Side-chain replacements in a nanobody against a Deinococcus RelE/ParE family toxin

The target was a RelE/ParE family toxin from a type II toxin-antitoxin system of Deinococcus.

Target sequence: MPRKKKPTEPATTPTFEFLVKFDAHAAADLERIDDHATVTAILQQSMGLRTEPLKQGKPLKKALKGYRCVQVTGQHHQIVYRVIKQAENVVIAVVSVHINRDRDANDSAGDRLR

Starting nanobody, numbered sequentially along the chain: QVQLVESGGGSVQAGGSLRLSCAASGNTSSIYRMGWFRQGPGKEREGVASIATITDYTYYTDSVKGRFTISQDNAKNTIYLQMNSLKPEDTAMYFCAGVEEPRFRKLRASDYDYWGRGTQVTVSS

A model of the two together, with the target as the first chain:
Amino acid sequence: MPRKKKPTEPATTPTFEFLVKFDAHAAADLERIDDHATVTAILQQSMGLRTEPLKQGKPLKKALKGYRCVQVTGQHHQIVYRVIKQAENVVIAVVSVHINRDRDANDSAGDRLR
Amino acid sequence: QVQLVESGGGSVQAGGSLRLSCAASGNTSSIYRMGWFRQGPGKEREGVASIATITDYTYYTDSVKGRFTISQDNAKNTIYLQMNSLKPEDTAMYFCAGVEEPRFRKLRASDYDYWGRGTQVTVSS
């Protein structure tokens, strides 16, 4: 049973639910991968962002300021995401999944978001 | 092991609506994709709609696009098929199906591992 505490400011409280959501482009990226081990690893990495999402990966710059990028463990893929605070939830919005081919993740995600 | 139970079938006149439900139980966290399939009299089983449970990405066969909507309630481990503007050719046994692995083919029955017993939908003219 979860222990209840008196409500505090919602910005950092453990009472908020951390949710991972995939936008349409990221969901489509996953549907094009036909290797199930790769898809599973990407999903595991994405769900892992529920834990301290602002301390994982690295921030992106320029057109993608406000987004972060994290490497998928054991794969060549990167996940681009951002953290959105809503009323009772912290949403980790995954906006891109792509192969890291020594390109700046910023450039790849920027093309998608335009 | 996963068990799937369909409900909501029945008889309706053309132009009517039905909502099917499929409740999953057992080791449901392992399911990557769930879907609806149907088999009409004298026809082969065909895919109708599917949904990736984590991403909500959906697929529809062309004949139901714009009329049917697949959705899910993850808290209840349940998927739905809202069927509007029903036609006599939608008459079929409707089956819920699930699969644990991502597959390239989203509406191919042979790629699905778990199956319900089906619920009958009959659309009269």

All structures and changes in binding described here were predicted by computation, and none was observed experimentally.

Step 1. With F104Y in the binder's CDR3, predicted affinity for the target was maintained. Phe104 had rested against target Asp34, whereas the tyrosine made no lasting contact. Binder Arg103 gained contact with target His36, perhaps offsetting the loss. The starting design remained the baseline.

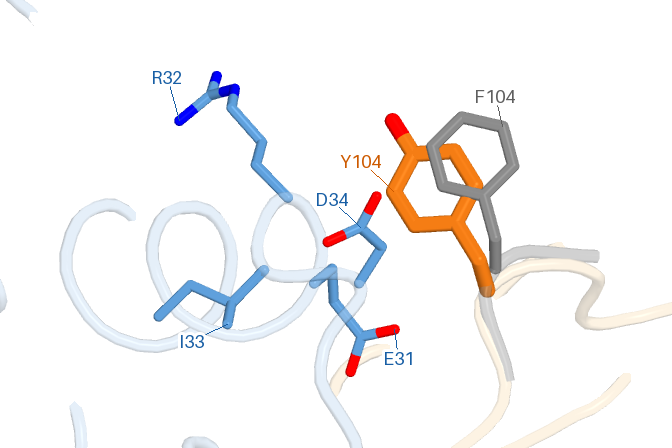
F104Y near target Glu31 to Asp34, with the old side chain gray, the new one orange and target residues blue. In every panel, a dashed line is a polar contact in that particular model; the description keeps to bonds found in a majority of the models.

Step 2. Y57N, in CDR2, was predicted to be strongly unfavorable. Tyr57 had lain across Ala27, Ala28 and Glu31 of a target helix, and the variant could not be placed reliably on the target. A short amide probably could not cover the surface offered by the alanines.

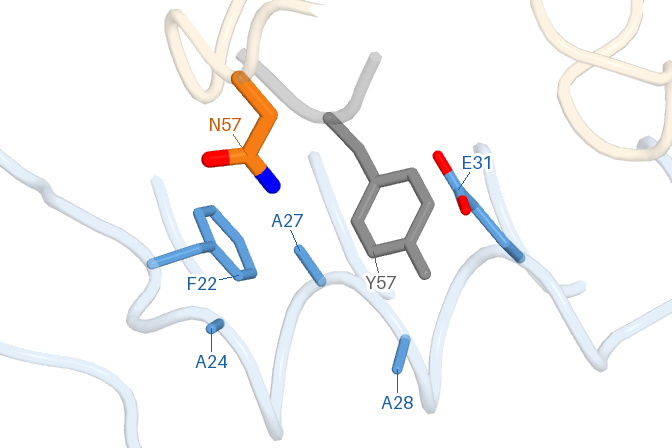
Y57N beside target Ala27, Ala28 and Glu31.

Step 3. E100V, in CDR3, probably made no difference to modelled binding. Neither glutamate nor valine engaged the target consistently, so removing the charge had little to act on. A hydrogen bond appeared between binder Glu101 and target His36, but the replacement was not retained.

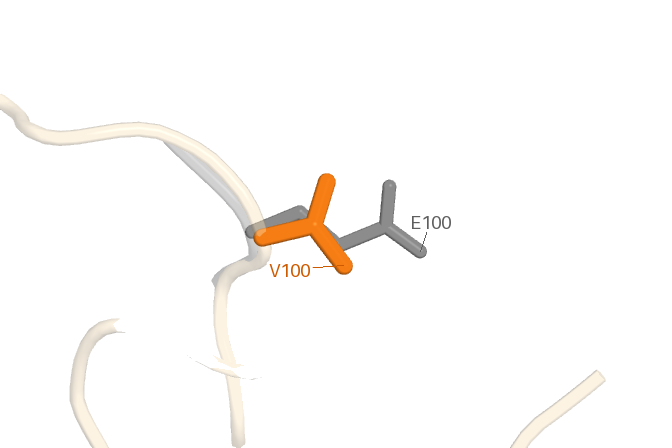
E100V, with no target residue near enough to be drawn.

Step 4. Predicted binding by the CDR2 variant T55N trailed far behind that of the baseline. Thr55 had fitted against target Phe22 and Ala27, and no dependable binding mode emerged with asparagine. The longer, more polar side chain may have suited this nonpolar patch poorly.

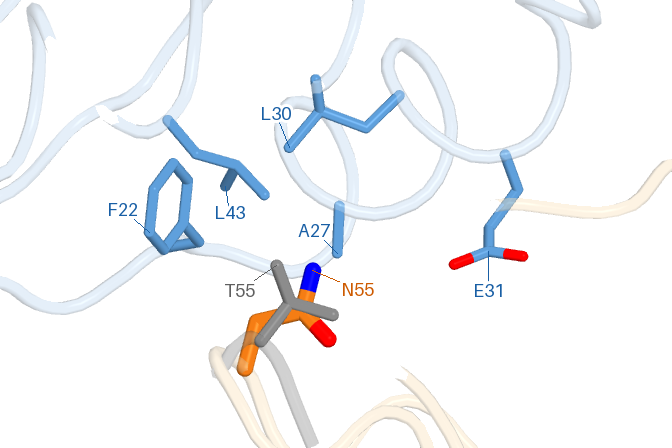
T55N laid onto the earlier design's pose, near target Phe22, Ala27 and Leu30.

Step 5. The CDR2 replacement A52N increased predicted affinity. Ala52 had only grazed target Glu31, whereas asparagine formed a hydrogen bond to it, a plausible source of the gain since an amide can donate to a carboxylate. The binder also shifted, bringing its Pro102 against target Asp34 and losing the hydrogen bond from its Tyr32 to Glu31. A52N entered the baseline.

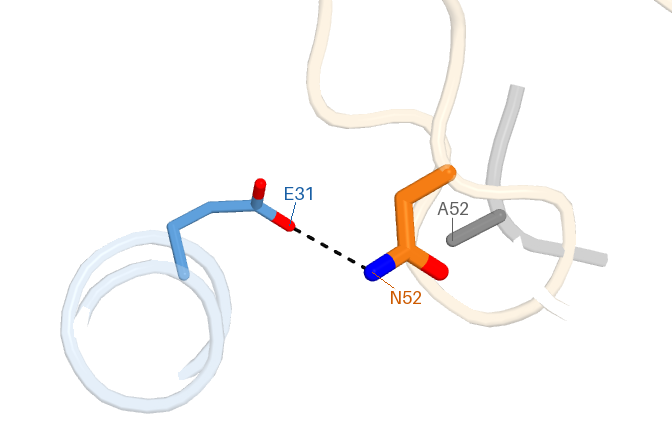
A52N beside target Glu31.

Step 6. Y57H was computed to be highly unfavorable. The tyrosine's packing on target Ala27, Ala28 and Glu31 gave way to an uncertain placement of the binder. Histidine is aromatic but smaller and more polar, which suggested that a ring alone was insufficient.

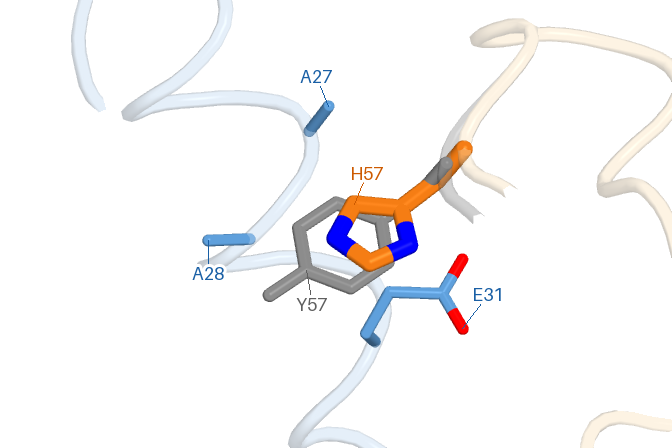
Y57H with target Ala27, Ala28 and Glu31.

Step 7. Y57M brought a probable severe impairment of modelled binding. No credible complex was obtained once methionine replaced the ring lying on target Ala27, Ala28 and Glu31. A flexible hydrophobic chain apparently could not substitute for a broad, rigid face.

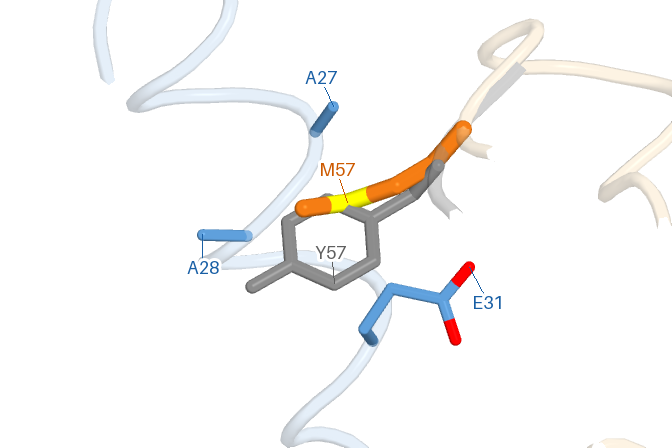
Y57M near target Ala27, Ala28 and Glu31.

Step 8. Expected binding by the T55W variant fell far short of the baseline. Threonine had sat against target Phe22 and Ala27, while the variant had no well-defined position on the target. The bulky indole probably exceeded the space available.

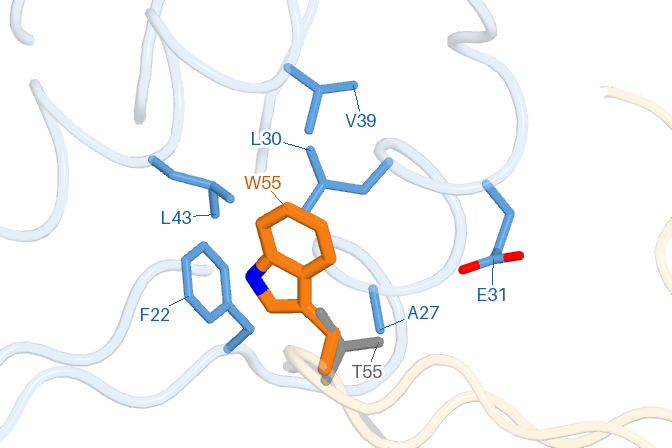
T55W laid onto the earlier design's pose, near target Phe22, Ala27, Leu30 and Leu43.

Step 9. The T55I variant's predicted affinity decreased sharply. Isoleucine kept threonine's branched shape and might have suited target Phe22 and Ala27, yet it gave no reliable complex. Together with asparagine and tryptophan, it implied that threonine's small size, its hydroxyl or both mattered.

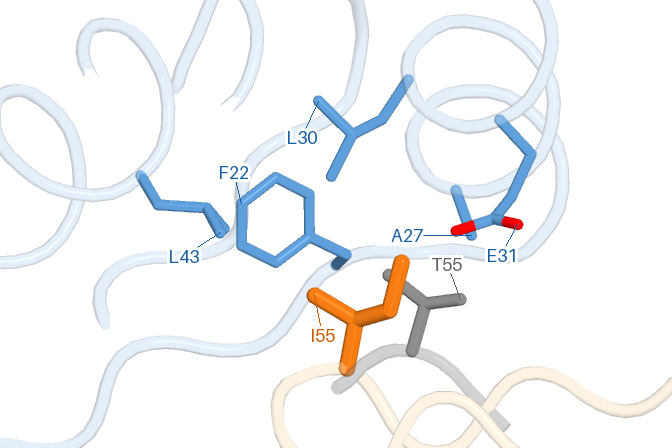
T55I beside target Phe22, Ala27 and Leu30.

Step 10. Y57A was markedly unfavorable in the prediction. It removed the ring that had covered target Ala27, Ala28 and Glu31, and left the binding mode unresolved. As alanine was unlikely to crowd anything, lost interactions offered the simpler explanation.

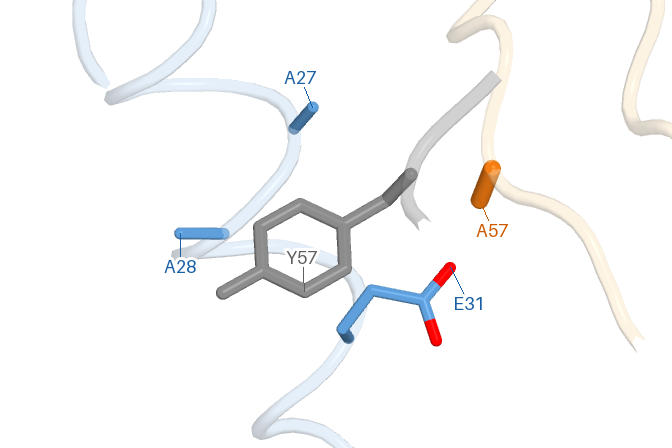
Y57A alongside target Ala27, Ala28 and Glu31.

Step 11. E100L was a probable impairment to computed binding. In this baseline Glu100 lightly brushed target His36; leucine held no persistent contact, and the binder moved. So small a change in contacts did not explain the decline, especially as valine had been tolerated in the starting design.

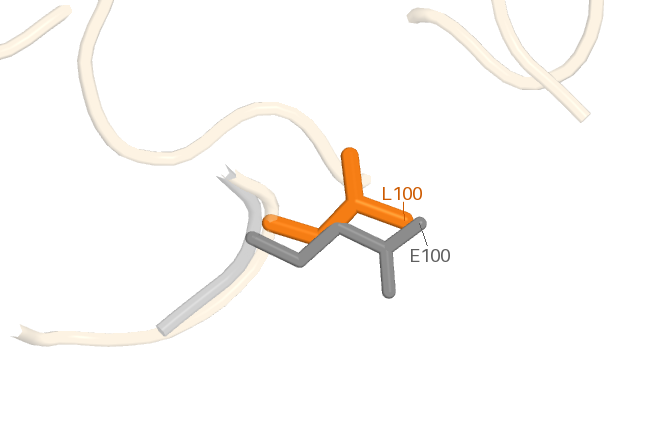
E100L, with the old binder laid onto the new pose and no target residue close enough to draw.

Step 12. Predicted binding by the CDR1 variant Y32F trailed that of the baseline. Tyr32 had touched target Val39, and phenylalanine reached Leu43 as well. As the binder shifted, its Pro102 gained a backbone hydrogen bond to target His36 but left Asp34, and its Glu101 lost contact with His36. These losses may have outweighed the added nonpolar packing.

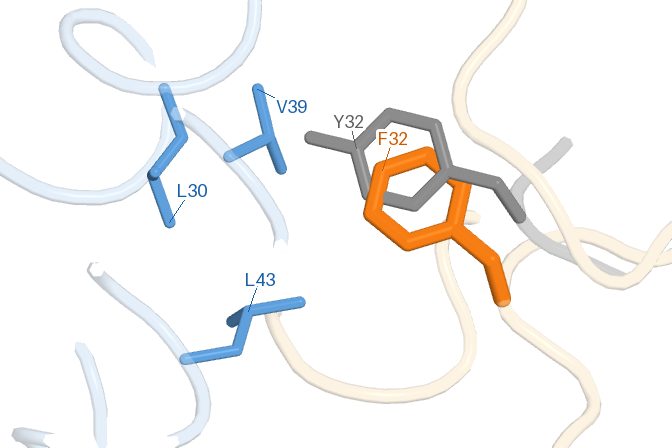
Y32F near target Leu30, Val39 and Leu43.

Step 13. With P102N in CDR3, modelled affinity decreased. Proline had spanned target Asp34, His36 and Val39, whereas asparagine kept only Val39. In the altered pose, binder Tyr32 and Glu101 parted from target Val39 and His36, respectively, and binder Lys106 lost its hydrogen bond to the target's Glu31 backbone. Proline's rigid ring may have held the loop in shape.

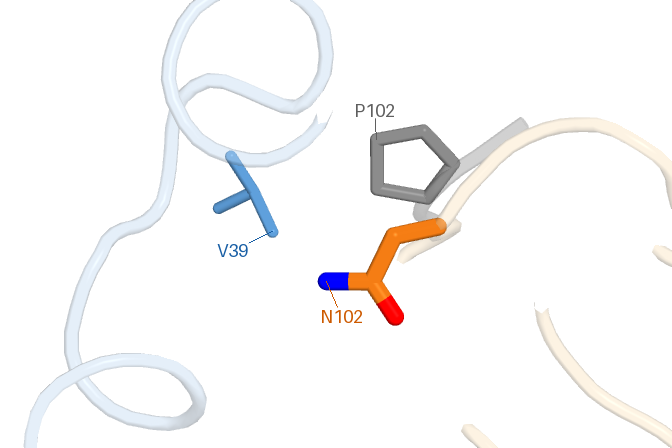
P102N near target Val39, with the old binder laid onto the new pose.

Step 14. Y59M, in CDR2, was predicted to be favorable. Tyr59 had packed against and hydrogen-bonded to target Glu31, while methionine made no stable contact. The binder repositioned so that its Phe104 met target Arg32, Ile33 and Asp34, although its Pro102 left Asp34. The benefit may therefore have been indirect, through better seating of CDR3. Y59M joined A52N in the baseline.

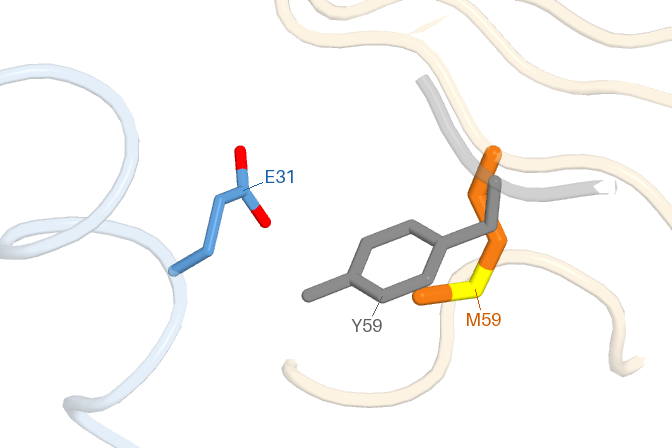
Y59M with target Glu31.

Step 15. P102L produced a probable large impairment of predicted binding. Proline had contacted target His36 and Val39, whereas leucine lay against Val39 and Leu43, and the accompanying shift separated binder Phe104 from target Arg32. Polar and nonpolar replacements had now both lost His36, pointing to proline's shape as the useful property.

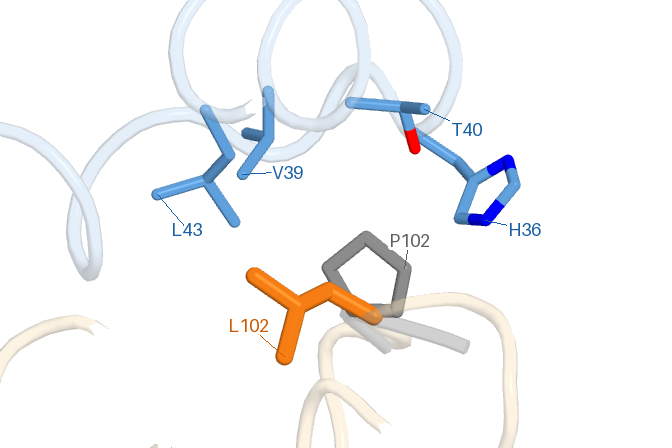
P102L near target His36, Val39, Thr40 and Leu43.

Step 16. Computed binding by the Y57D variant lagged far behind the baseline. Like the other replacements here, aspartate removed tyrosine's cover of target Ala27, Ala28 and Glu31 and yielded no trustworthy placement. Its negative charge near Glu31 may have added repulsion.

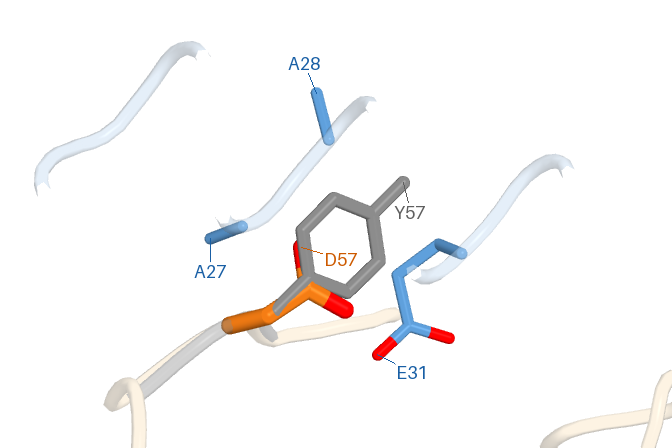
Y57D laid onto the earlier design's pose, beside target Ala27, Ala28 and Glu31.

Step 17. The CDR2 replacement I54Y increased predicted affinity. Ile54 had touched target Phe22; tyrosine instead reached Leu43, Met47 and the N-terminal Met1, Pro2 and Lys4, and hydrogen-bonded to the Pro2 backbone. Binder Ile31 gained a backbone hydrogen bond to target Lys4, and binder Tyr32 and Pro102 met Met1, although binder Lys106 lost its bond to the target's Glu31 backbone. The larger ring appeared to draw the target's N-terminus into the interface. I54Y was carried forward.

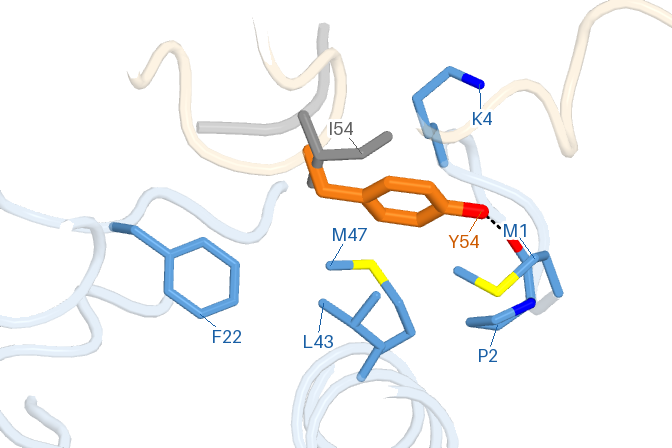
I54Y among target Met1, Pro2, Lys4, Phe22, Leu43 and Met47.

Step 18. Y54F had essentially no predicted effect. Phenylalanine preserved the packing against target Met1, Pro2, Lys4, Leu43 and Met47 without the hydrogen bond to Pro2, suggesting that the ring supplied most of the benefit. Tyr54 stayed in the baseline.

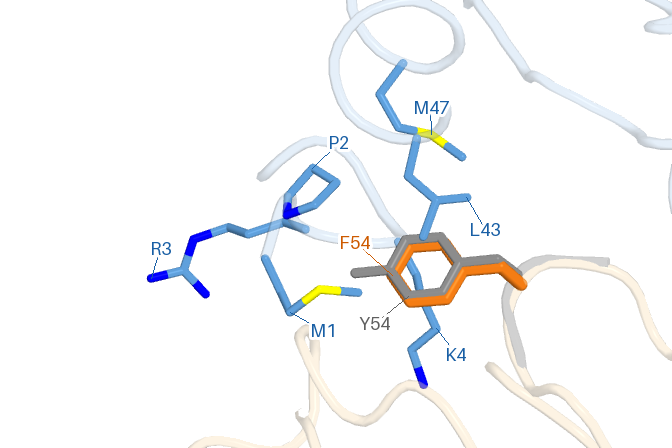
Y54F among target Met1, Pro2, Lys4, Leu43 and Met47.

The best design combined A52N, Y59M and I54Y. It was predicted to bind far better than the starting nanobody, and its interface was modelled with confidence.

Final sequence: QVQLVESGGGSVQAGGSLRLSCAASGNTSSIYRMGWFRQGPGKEREGVASINTYTDYTMYTDSVKGRFTISQDNAKNTIYLQMNSLKPEDTAMYFCAGVEEPRFRKLRASDYDYWGRGTQVTVSS

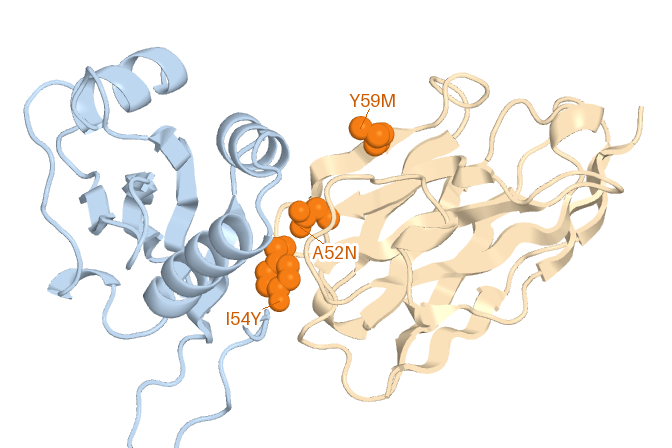
The final complex, with the target pale blue, the binder pale orange and the A52N, Y59M and I54Y side chains as orange spheres.

Overall, the predictions favored a CDR2 closely fitted to the target: Tyr57 across target Ala27, Ala28 and Glu31, a compact Thr55 against Phe22 and Ala27, and an aromatic ring at binder position 54 joining Leu43 and Met47 to the target's N-terminus. Target Glu31 was well served by a hydrogen bond from binder Asn52 and salt bridges from binder Arg33 and Lys106, although these basic residues were never varied. Around target His36 and Val39, the preference was for the binder's rigid Pro102, with tyrosine rather than phenylalanine at binder position 32. At binder position 59, methionine was preferred to tyrosine despite making no steady contact.

The changes to avoid were replacements of binder Tyr57, enlargement of Thr55 and loss of Pro102, all of which lowered predicted binding whenever tried. Hydrophobic side chains at binder position 100 and a hydroxyl on Phe104 offered no predicted advantage.